# Reading a minibinder interface with a HicA family toxin

A tryptophan on a helix is the most distinctive residue of this binding site, which also includes two phenylalanines and several charged side chains. The target is a HicA family toxin from a type II toxin-antitoxin system of Burkholderiales, and the binder is a 93-residue minibinder.

Target sequence: MSRNLLHKSKLDAFKAWLDQAGIEHRPPRGEFQVLQVKTKNGQWQCVFDRLDAQEHYTVAWSLESIVRAYIRERGTKSGGGGNV

Starting binder sequence: HNDDEMTKKELKAFKKFMMATYVKLREAGRPLKEIMGEEAAMGIIFILIFREGLKVFPGLSKKAIRREVKRFVKDMVLNEENSQKFINLIDKQ

Backbone model:
Amino acid sequence: MSRNLLHKSKLDAFKAWLDQAGIEHRPPRGEFQVLQVKTKNGQWQCVFDRLDAQEHYTVAWSLESIVRAYIRERGTKSGGGGNV
Amino acid sequence: HNDDEMTKKELKAFKKFMMATYVKLREAGRPLKEIMGEEAAMGIIFILIFREGLKVFPGLSKKAIRREVKRFVKDMVLNEENSQKFINLIDKQ
Repeated sequence: MSRNLLHKSKLDAFKAWLDQAGIEHRPPRGEFQVLQVKTKNGQWQCVFDRLDAQEHYTVAWSLESIVRAYIRERGTKSGGGGNV
Repeated sequence: HNDDEMTKKELKAFKKFMMATYVKLREAGRPLKEIMGEEAAMGIIFILIFREGLKVFPGLSKKAIRREVKRFVKDMVLNEENSQKFINLIDKQ
């Protein structure tokens, strides 16, 4: 189920999209994390390594809407610039 | 001391187990999250990870499993108040 998953090859593109969308992110801490992202309520939440052969990261529940927004915008035009 | 330690291979397997179980329980726990909220649902998920860990890894000590689940909580939960709340739940198990 891909609605809460981010493909590993898209991590850098996702970070660039977060920058364009004005969504804060910072480096991971600890051994299960690959990225921390700030949600609208000001809480930091994680993108996680599944530690398996799967091609996707998983994300905290509260980040799923952000990941879905990225996936939707990537499917239309990732360089559009007007989406936040 | 030595009985309470995981080997490198055991630790790697247990970390994979915790993460795989977390992913499965998140999907199964979506209705619970909607009813009782994310924090309460996460607490249940961590308790279940601990209890399943005891079943799946009977050769590992309860103390070692508790320690690693508590470390997992600290990694998965960035909010310190919530993290400590979940750690306390694992300590009661």

Every structure and every effect on binding described here comes from computation rather than experiment.

In the starting design, binder residues from helices 1 and 2 surround target W61. Helix 1 also meets target F32, F48 and R50 and forms salt bridges with target E31 and E64. Helix 3 lies against the same phenylalanines, and the loop after it reaches target W44. Each candidate is made from and compared with the template, meaning the best design so far.

## The interface loop and the surroundings of target W61

Is the prediction for K33A with L78V a gain, a loss or no change? Essentially no change, so the starting design remains the template. On binder helix 1, alanine touches target W61 as the lysine does. In the binder loop, L78 rests against target Q36, W44, Q45 and C46, while the smaller valine reaches only W44. Binder M76 also picks up target F32. The leucine's extra contacts may be worth little, although the two substitutions could offset each other.

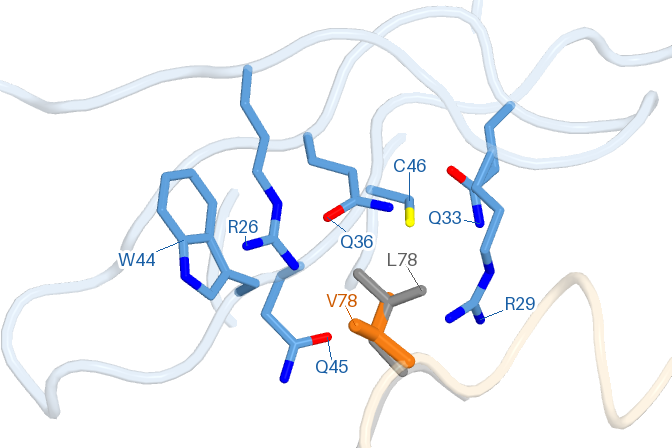
L78V is shown near target Q36, W44, Q45 and C46, with the old side chain gray, the new one orange and target residues blue. Each close-up shows one of several predicted models, with close polar atoms joined by dashes; the text goes by what most predictions agree on, which may be fewer bonds.

Would one expect the candidate carrying E27Q and R30H to bind less well than the template? Yes, weaker binding is predicted. Both positions lie on binder helix 1, and neither residue at 27 makes a lasting target contact. At 30, histidine leans on target W61 but gives up the arginine's salt bridge to target E64. Losing that polar link is a plausible cause, though E27Q may contribute.

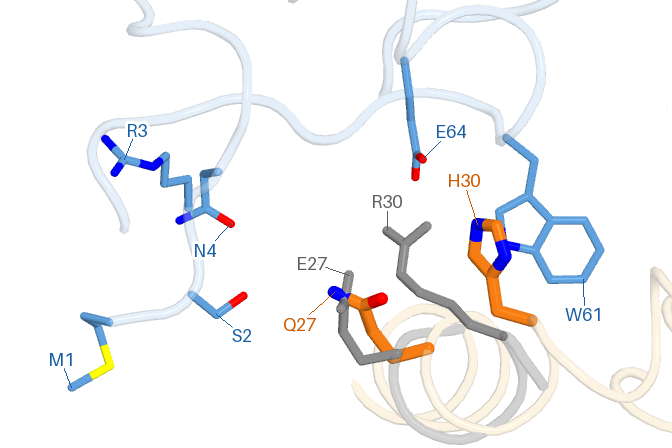
R30H and E27Q are shown with target R3, W61 and E64.

Does R30K undermine what the template already does well? No, it keeps pace in the prediction, and the template is unchanged. Lysine preserves the salt bridge to target E64 and adds contact with W61, while binder E27 now touches target R3. The lysine's charge also sits near target R3 and R68, so repulsion may cancel any benefit.

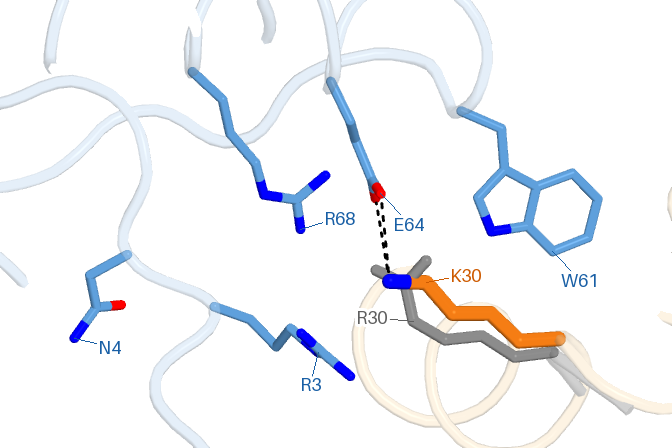
R30K is shown among target R3, W61, E64 and R68.

## Along binder helix 1

Do K16E and E27V together bring a gain, a loss or no change? A predicted loss. Binder position 16 only grazes target L51 with either side chain, and position 27 has no consistent partner before or after. Binder R26 even gains a backbone hydrogen bond to target W61. The contacts do not explain this result.

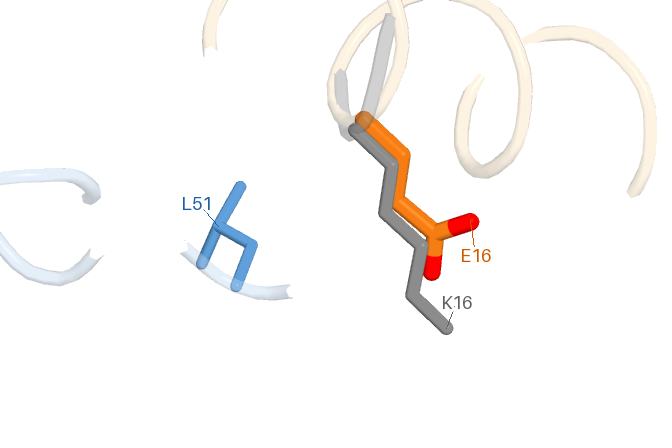
K16E is shown beside target L51.

Should weaker binding be anticipated from K16R with R26F? Yes, the modelled binding is weaker. Binder position 16 still only brushes target L51. Binder R26 donates a hydrogen bond to the backbone of target V59 and forms a salt bridge with E64, and a phenyl ring can do neither. The ring lies against target N4, T58, A60 and W61, and a backbone hydrogen bond to W61 appears. These seem a poor exchange for the polar links, although R26F is not tested alone.

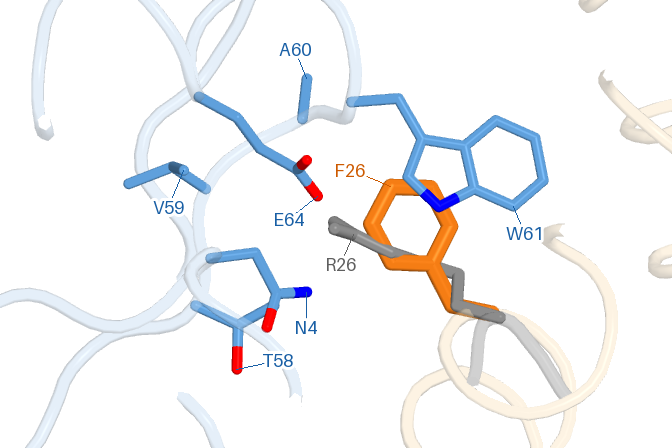
R26F is shown with target T58, V59, A60, W61 and E64.

Does pairing M19I with V23I undercut the template? Yes, it is predicted to weaken binding. Binder M19 touches target F48 and R50, whereas isoleucine keeps R50 and trades F48 for F32 and L51. At binder position 23, isoleucine adds target T58 to the valine's contact with R50. A flexible methionine may reach F48 better than a branched side chain, but either substitution could be responsible.

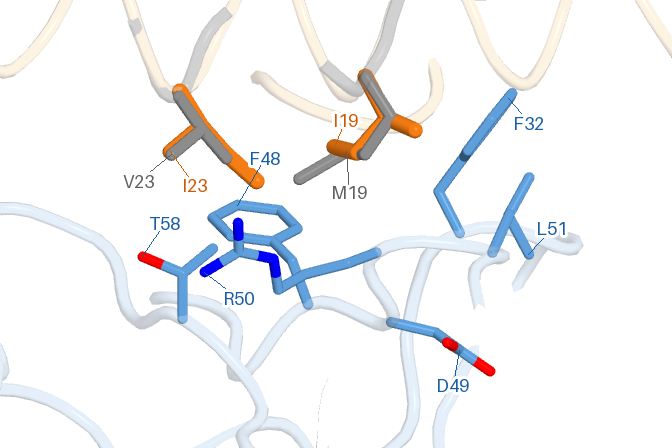
M19I and V23I are shown against target F32, F48, R50, L51 and T58.

Gain, loss or no change from R30Y? A predicted gain, and this candidate becomes the template. The arginine's salt bridge to target E64 gives way to a hydrogen bond with the same residue, while the tyrosine ring settles against target W61 and E64. Combining an aromatic surface with a polar link probably explains the advantage, since histidine here lacks the link and lysine lacks the ring.

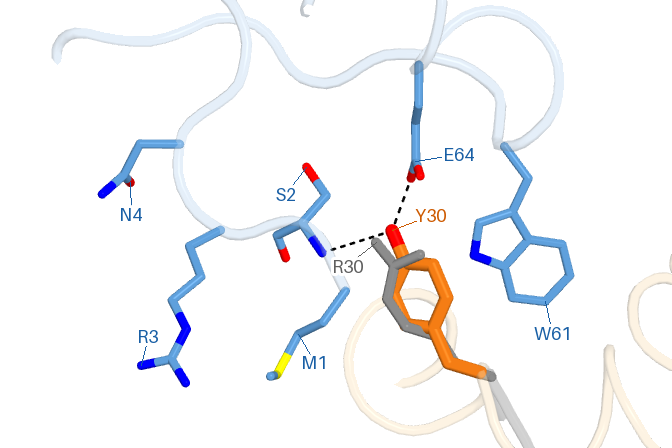
R30Y is shown with target M1, R3, W61 and E64.

## Against target W44, F48 and W61

Would L78F be expected to bind less well than the template, which now carries Y30? Yes, much weaker binding is predicted. Phenylalanine retains the leucine's contacts with target Q36, W44, Q45 and C46 and adds Q33, so no lost partner accounts for the drop. A rigid, bulky ring may sit poorly on this partly polar surface.

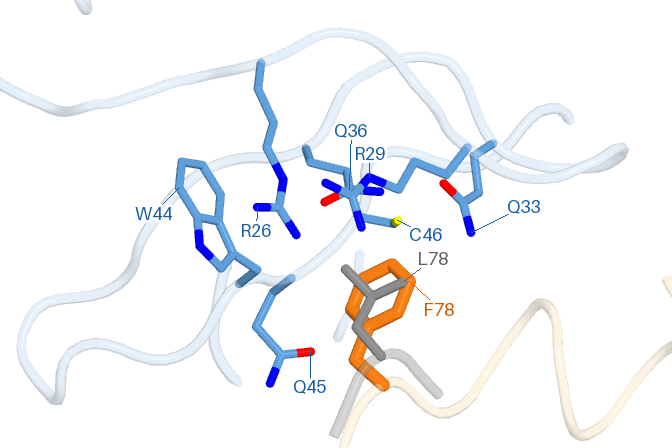
L78F is shown with target Q33, Q36, W44, Q45 and C46.

Does Y22M undermine the template's fit? Yes, severely, according to the prediction. On binder helix 1, Y22 rests against target F48. The methionine candidate cannot be placed reliably on the target, so its contacts are unknown. The tyrosine ring may support the interface, the binder's own fold, or both.

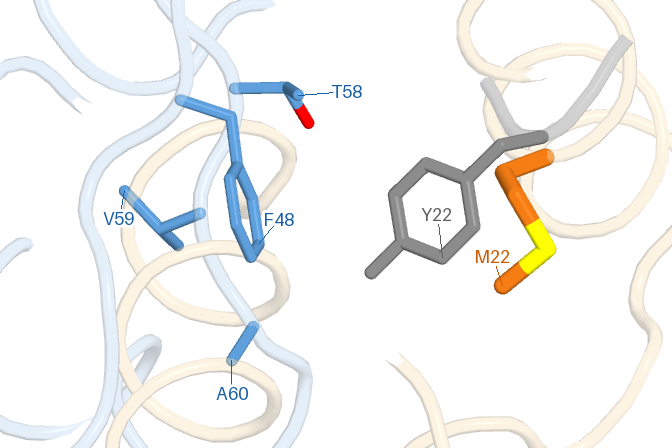
Y22M is laid onto the template's pose, near target F48, T58, V59 and A60.

Is K33S a gain, a loss or no change? A large predicted loss. Serine, like lysine, touches target W61, and binder R26 adds a contact with target A60, so the list of partners reveals little. One inference is that a short, polar side chain covers the tryptophan less well than the hydrocarbon stretch of lysine. The alanine tolerated earlier is short but nonpolar, and it comes with a second substitution on a different template.

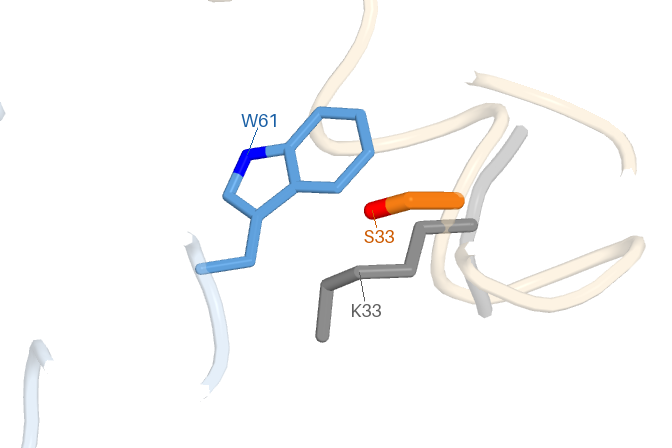
K33S is shown beside target W61.

Would one anticipate weaker binding from K33Q? Yes, it is computed to be weaker, though the drop is smaller than with serine. Contact with target W61 again persists. Glutamine's greater length may restore some of the lysine's coverage of the ring, but it supplies no positive charge.

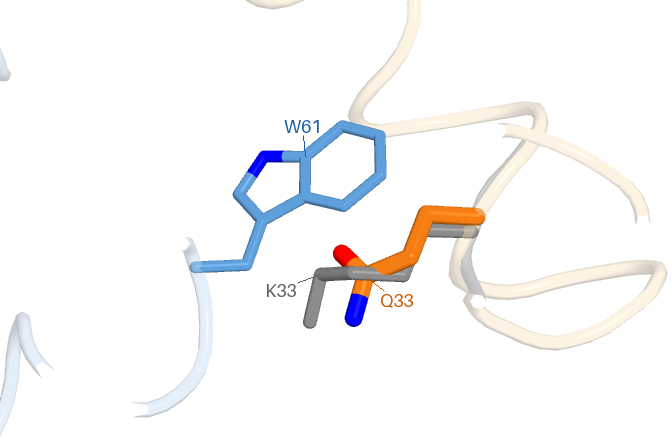
K33Q is shown beside target W61.

## Charged and polar contacts across the site

Do R26K and L78E together undermine what the template does well? No, they are predicted to build on it, and both join Y30 in the template. Binder K26 keeps the arginine's links to target V59, W61 and E64. Binder E78 gives up target Q45 and C46 but stays against Q36 and W44, forms salt bridges with target R26 and R29, and makes hydrogen bonds to Q33 and Q36. Nearby, binder D75 gains a hydrogen bond to the backbone of target F32 while approaching the like charge of target E31. The new salt bridges are a likely source of the gain, though this pair of substitutions cannot divide the credit.

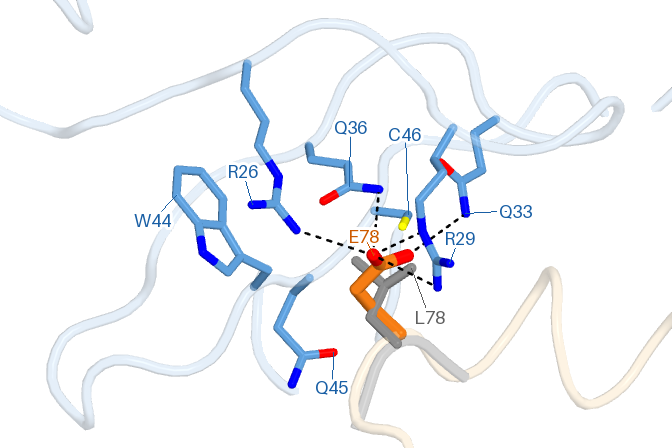
L78E is shown with target R26, R29, Q33, Q36 and W44.

Gain, loss or no change from E78R? A predicted loss. Arginine still lies against target Q36 and W44 and reaches C46, but it brings a positive charge close to target R26 and R29. The glutamate's salt bridges and hydrogen bonds disappear, as does the bond from binder D75 to the backbone of target F32. This single substitution supports the idea that the patch prefers an acid.

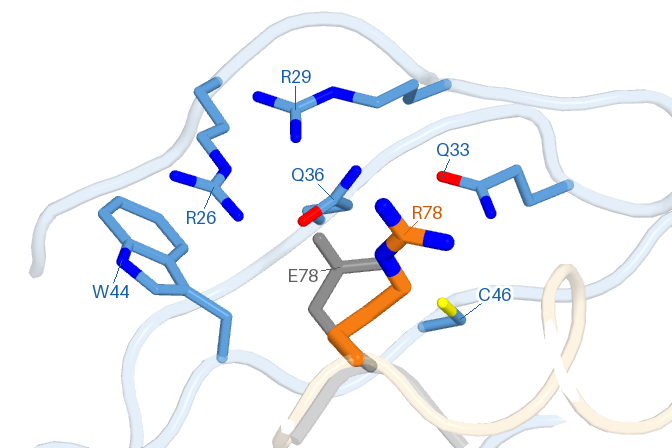
E78R is shown with target R26, R29, Q36, W44 and C46.

Is the candidate with K15L and M76K expected to bind less well than the template? Yes, far weaker binding is expected. On binder helix 1, leucine keeps contact with target F32 but loses the lysine's salt bridge to E31. On helix 3, M76 touches target F32 and F48, whereas lysine retains only F48. Binder K26 also loses its salt bridge to target E64, while gaining a hydrogen bond to T58. Broken charge pairs and a charge placed against aromatic rings could both contribute.

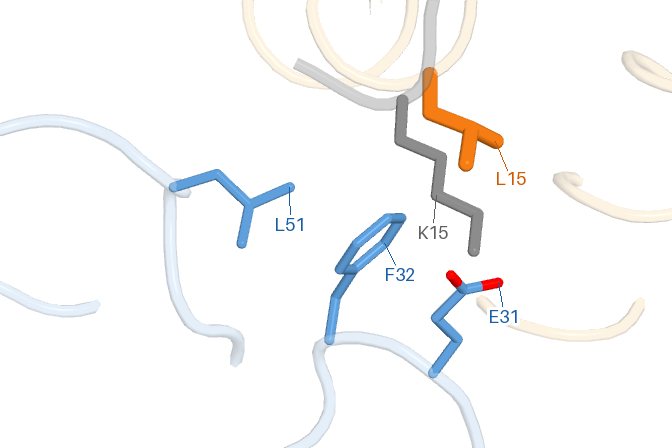
K15L is shown with target E31, F32 and L51.

Does combining E27W with E78K erode the template's strengths? Yes, and the predicted loss is large. In the template, binder E27 only skims target R3, while E78 pairs with target R26 and R29. The candidate has no trustworthy modelled placement, so its contacts cannot be read. Charge reversal at 78 would fit the E78R result, but the bulky tryptophan may also matter.

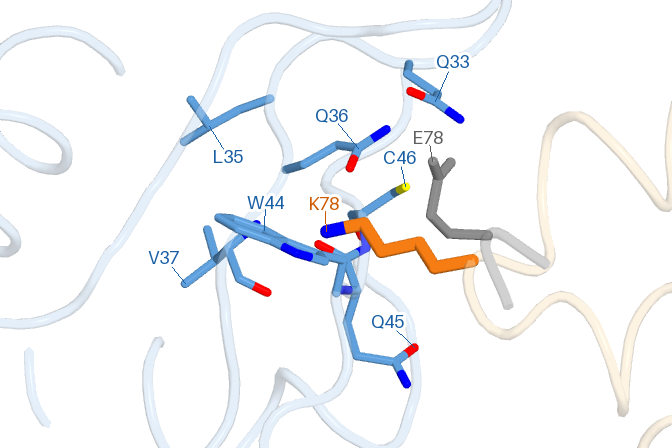
E78K is laid onto the template's pose, near target Q33, Q36, W44 and C46.

Does K33R yield a gain, a loss or no change? No appreciable change is predicted, and the template keeps K33. Arginine maintains contact with target W61 and adds a salt bridge to E64. That glutamate already engages binder K26 and Y30, which may leave little to gain from another partner.

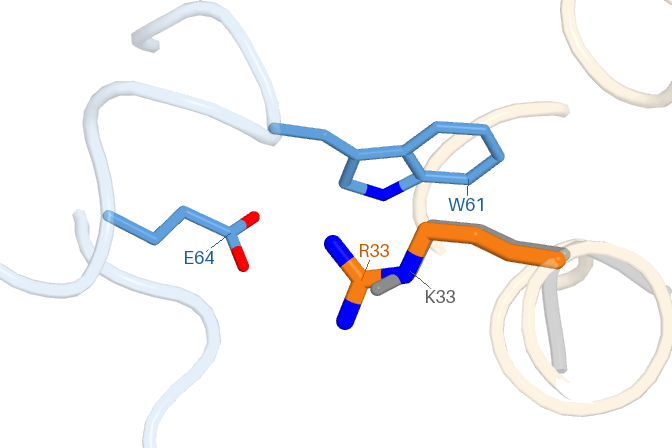
K33R is shown with target W61 and E64.

Would one expect D75S to weaken binding? No, comparable binding is predicted, and the template stands. On binder helix 3, serine keeps the contact with target F32 and the backbone hydrogen bond to Q33. It loses contact with target G30 and the aspartate's other hydrogen bonds, to Q33 and the backbones of E31 and F32. Binder E78 also loses its bond to target Q33. Removing a negative charge beside target E31 may compensate.

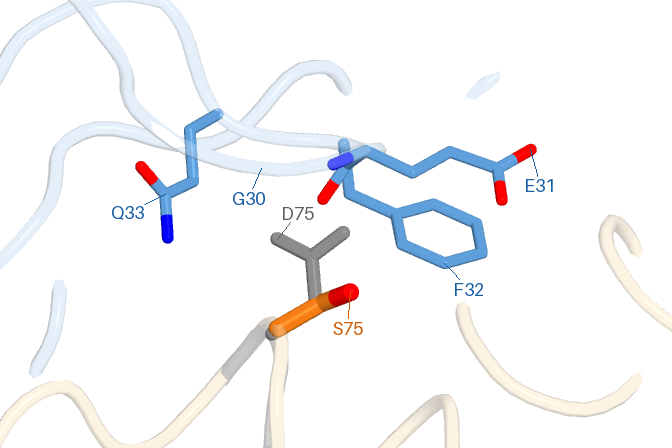
D75S is shown with target G30, E31, F32 and Q33.

## The whole interface

The best design overall carries R26K, R30Y and L78E. It is predicted to bind far better than the starting design, and its interface is modelled with confidence.

Final binder sequence: HNDDEMTKKELKAFKKFMMATYVKLKEAGYPLKEIMGEEAAMGIIFILIFREGLKVFPGLSKKAIRREVKRFVKDMVENEENSQKFINLIDKQ

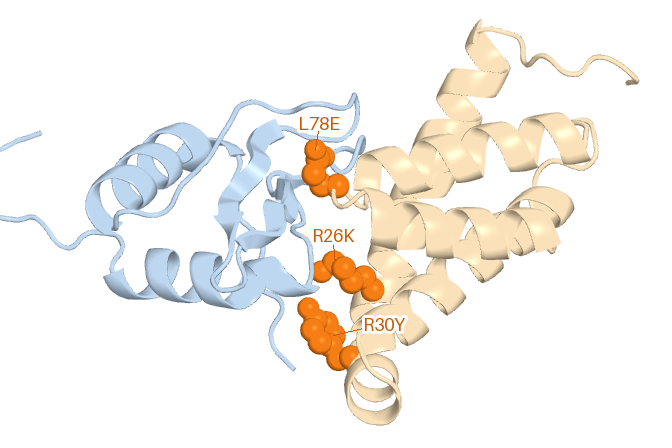
The final complex is shown with the target pale blue, the binder pale orange and the side chains changed by R26K, R30Y and L78E as orange spheres.

Around target W61 and E64, the predictions favor packing combined with polar links. This means lysine or arginine at binder position 26, tyrosine at 30, and a long, positive side chain at 33 when Y30 is present. Binder E38, A41, M42 and I45 also touch the tryptophan, though no candidate varies them.

Across target F32, F48 and R50, the predictions favor keeping the binder's largely nonpolar surface of M19, Y22, V23 and M76, next to the untested F72, with binder K15 paired to target E31. Of these, only Y22 is tested alone. Beside target R26 and R29, they favor glutamate at binder position 78, while position 75 accepts aspartate or serine.

The predictions argue against phenylalanine or a positive charge at binder position 78, methionine at 22, and serine or glutamine at 33. Paired substitutions suggest, less firmly, avoiding the loss of polar links to target E31 and E64, a charge at binder position 76, or replacement of binder E27. Across these candidates, matching the target's local chemistry appears to matter more than adding contacts.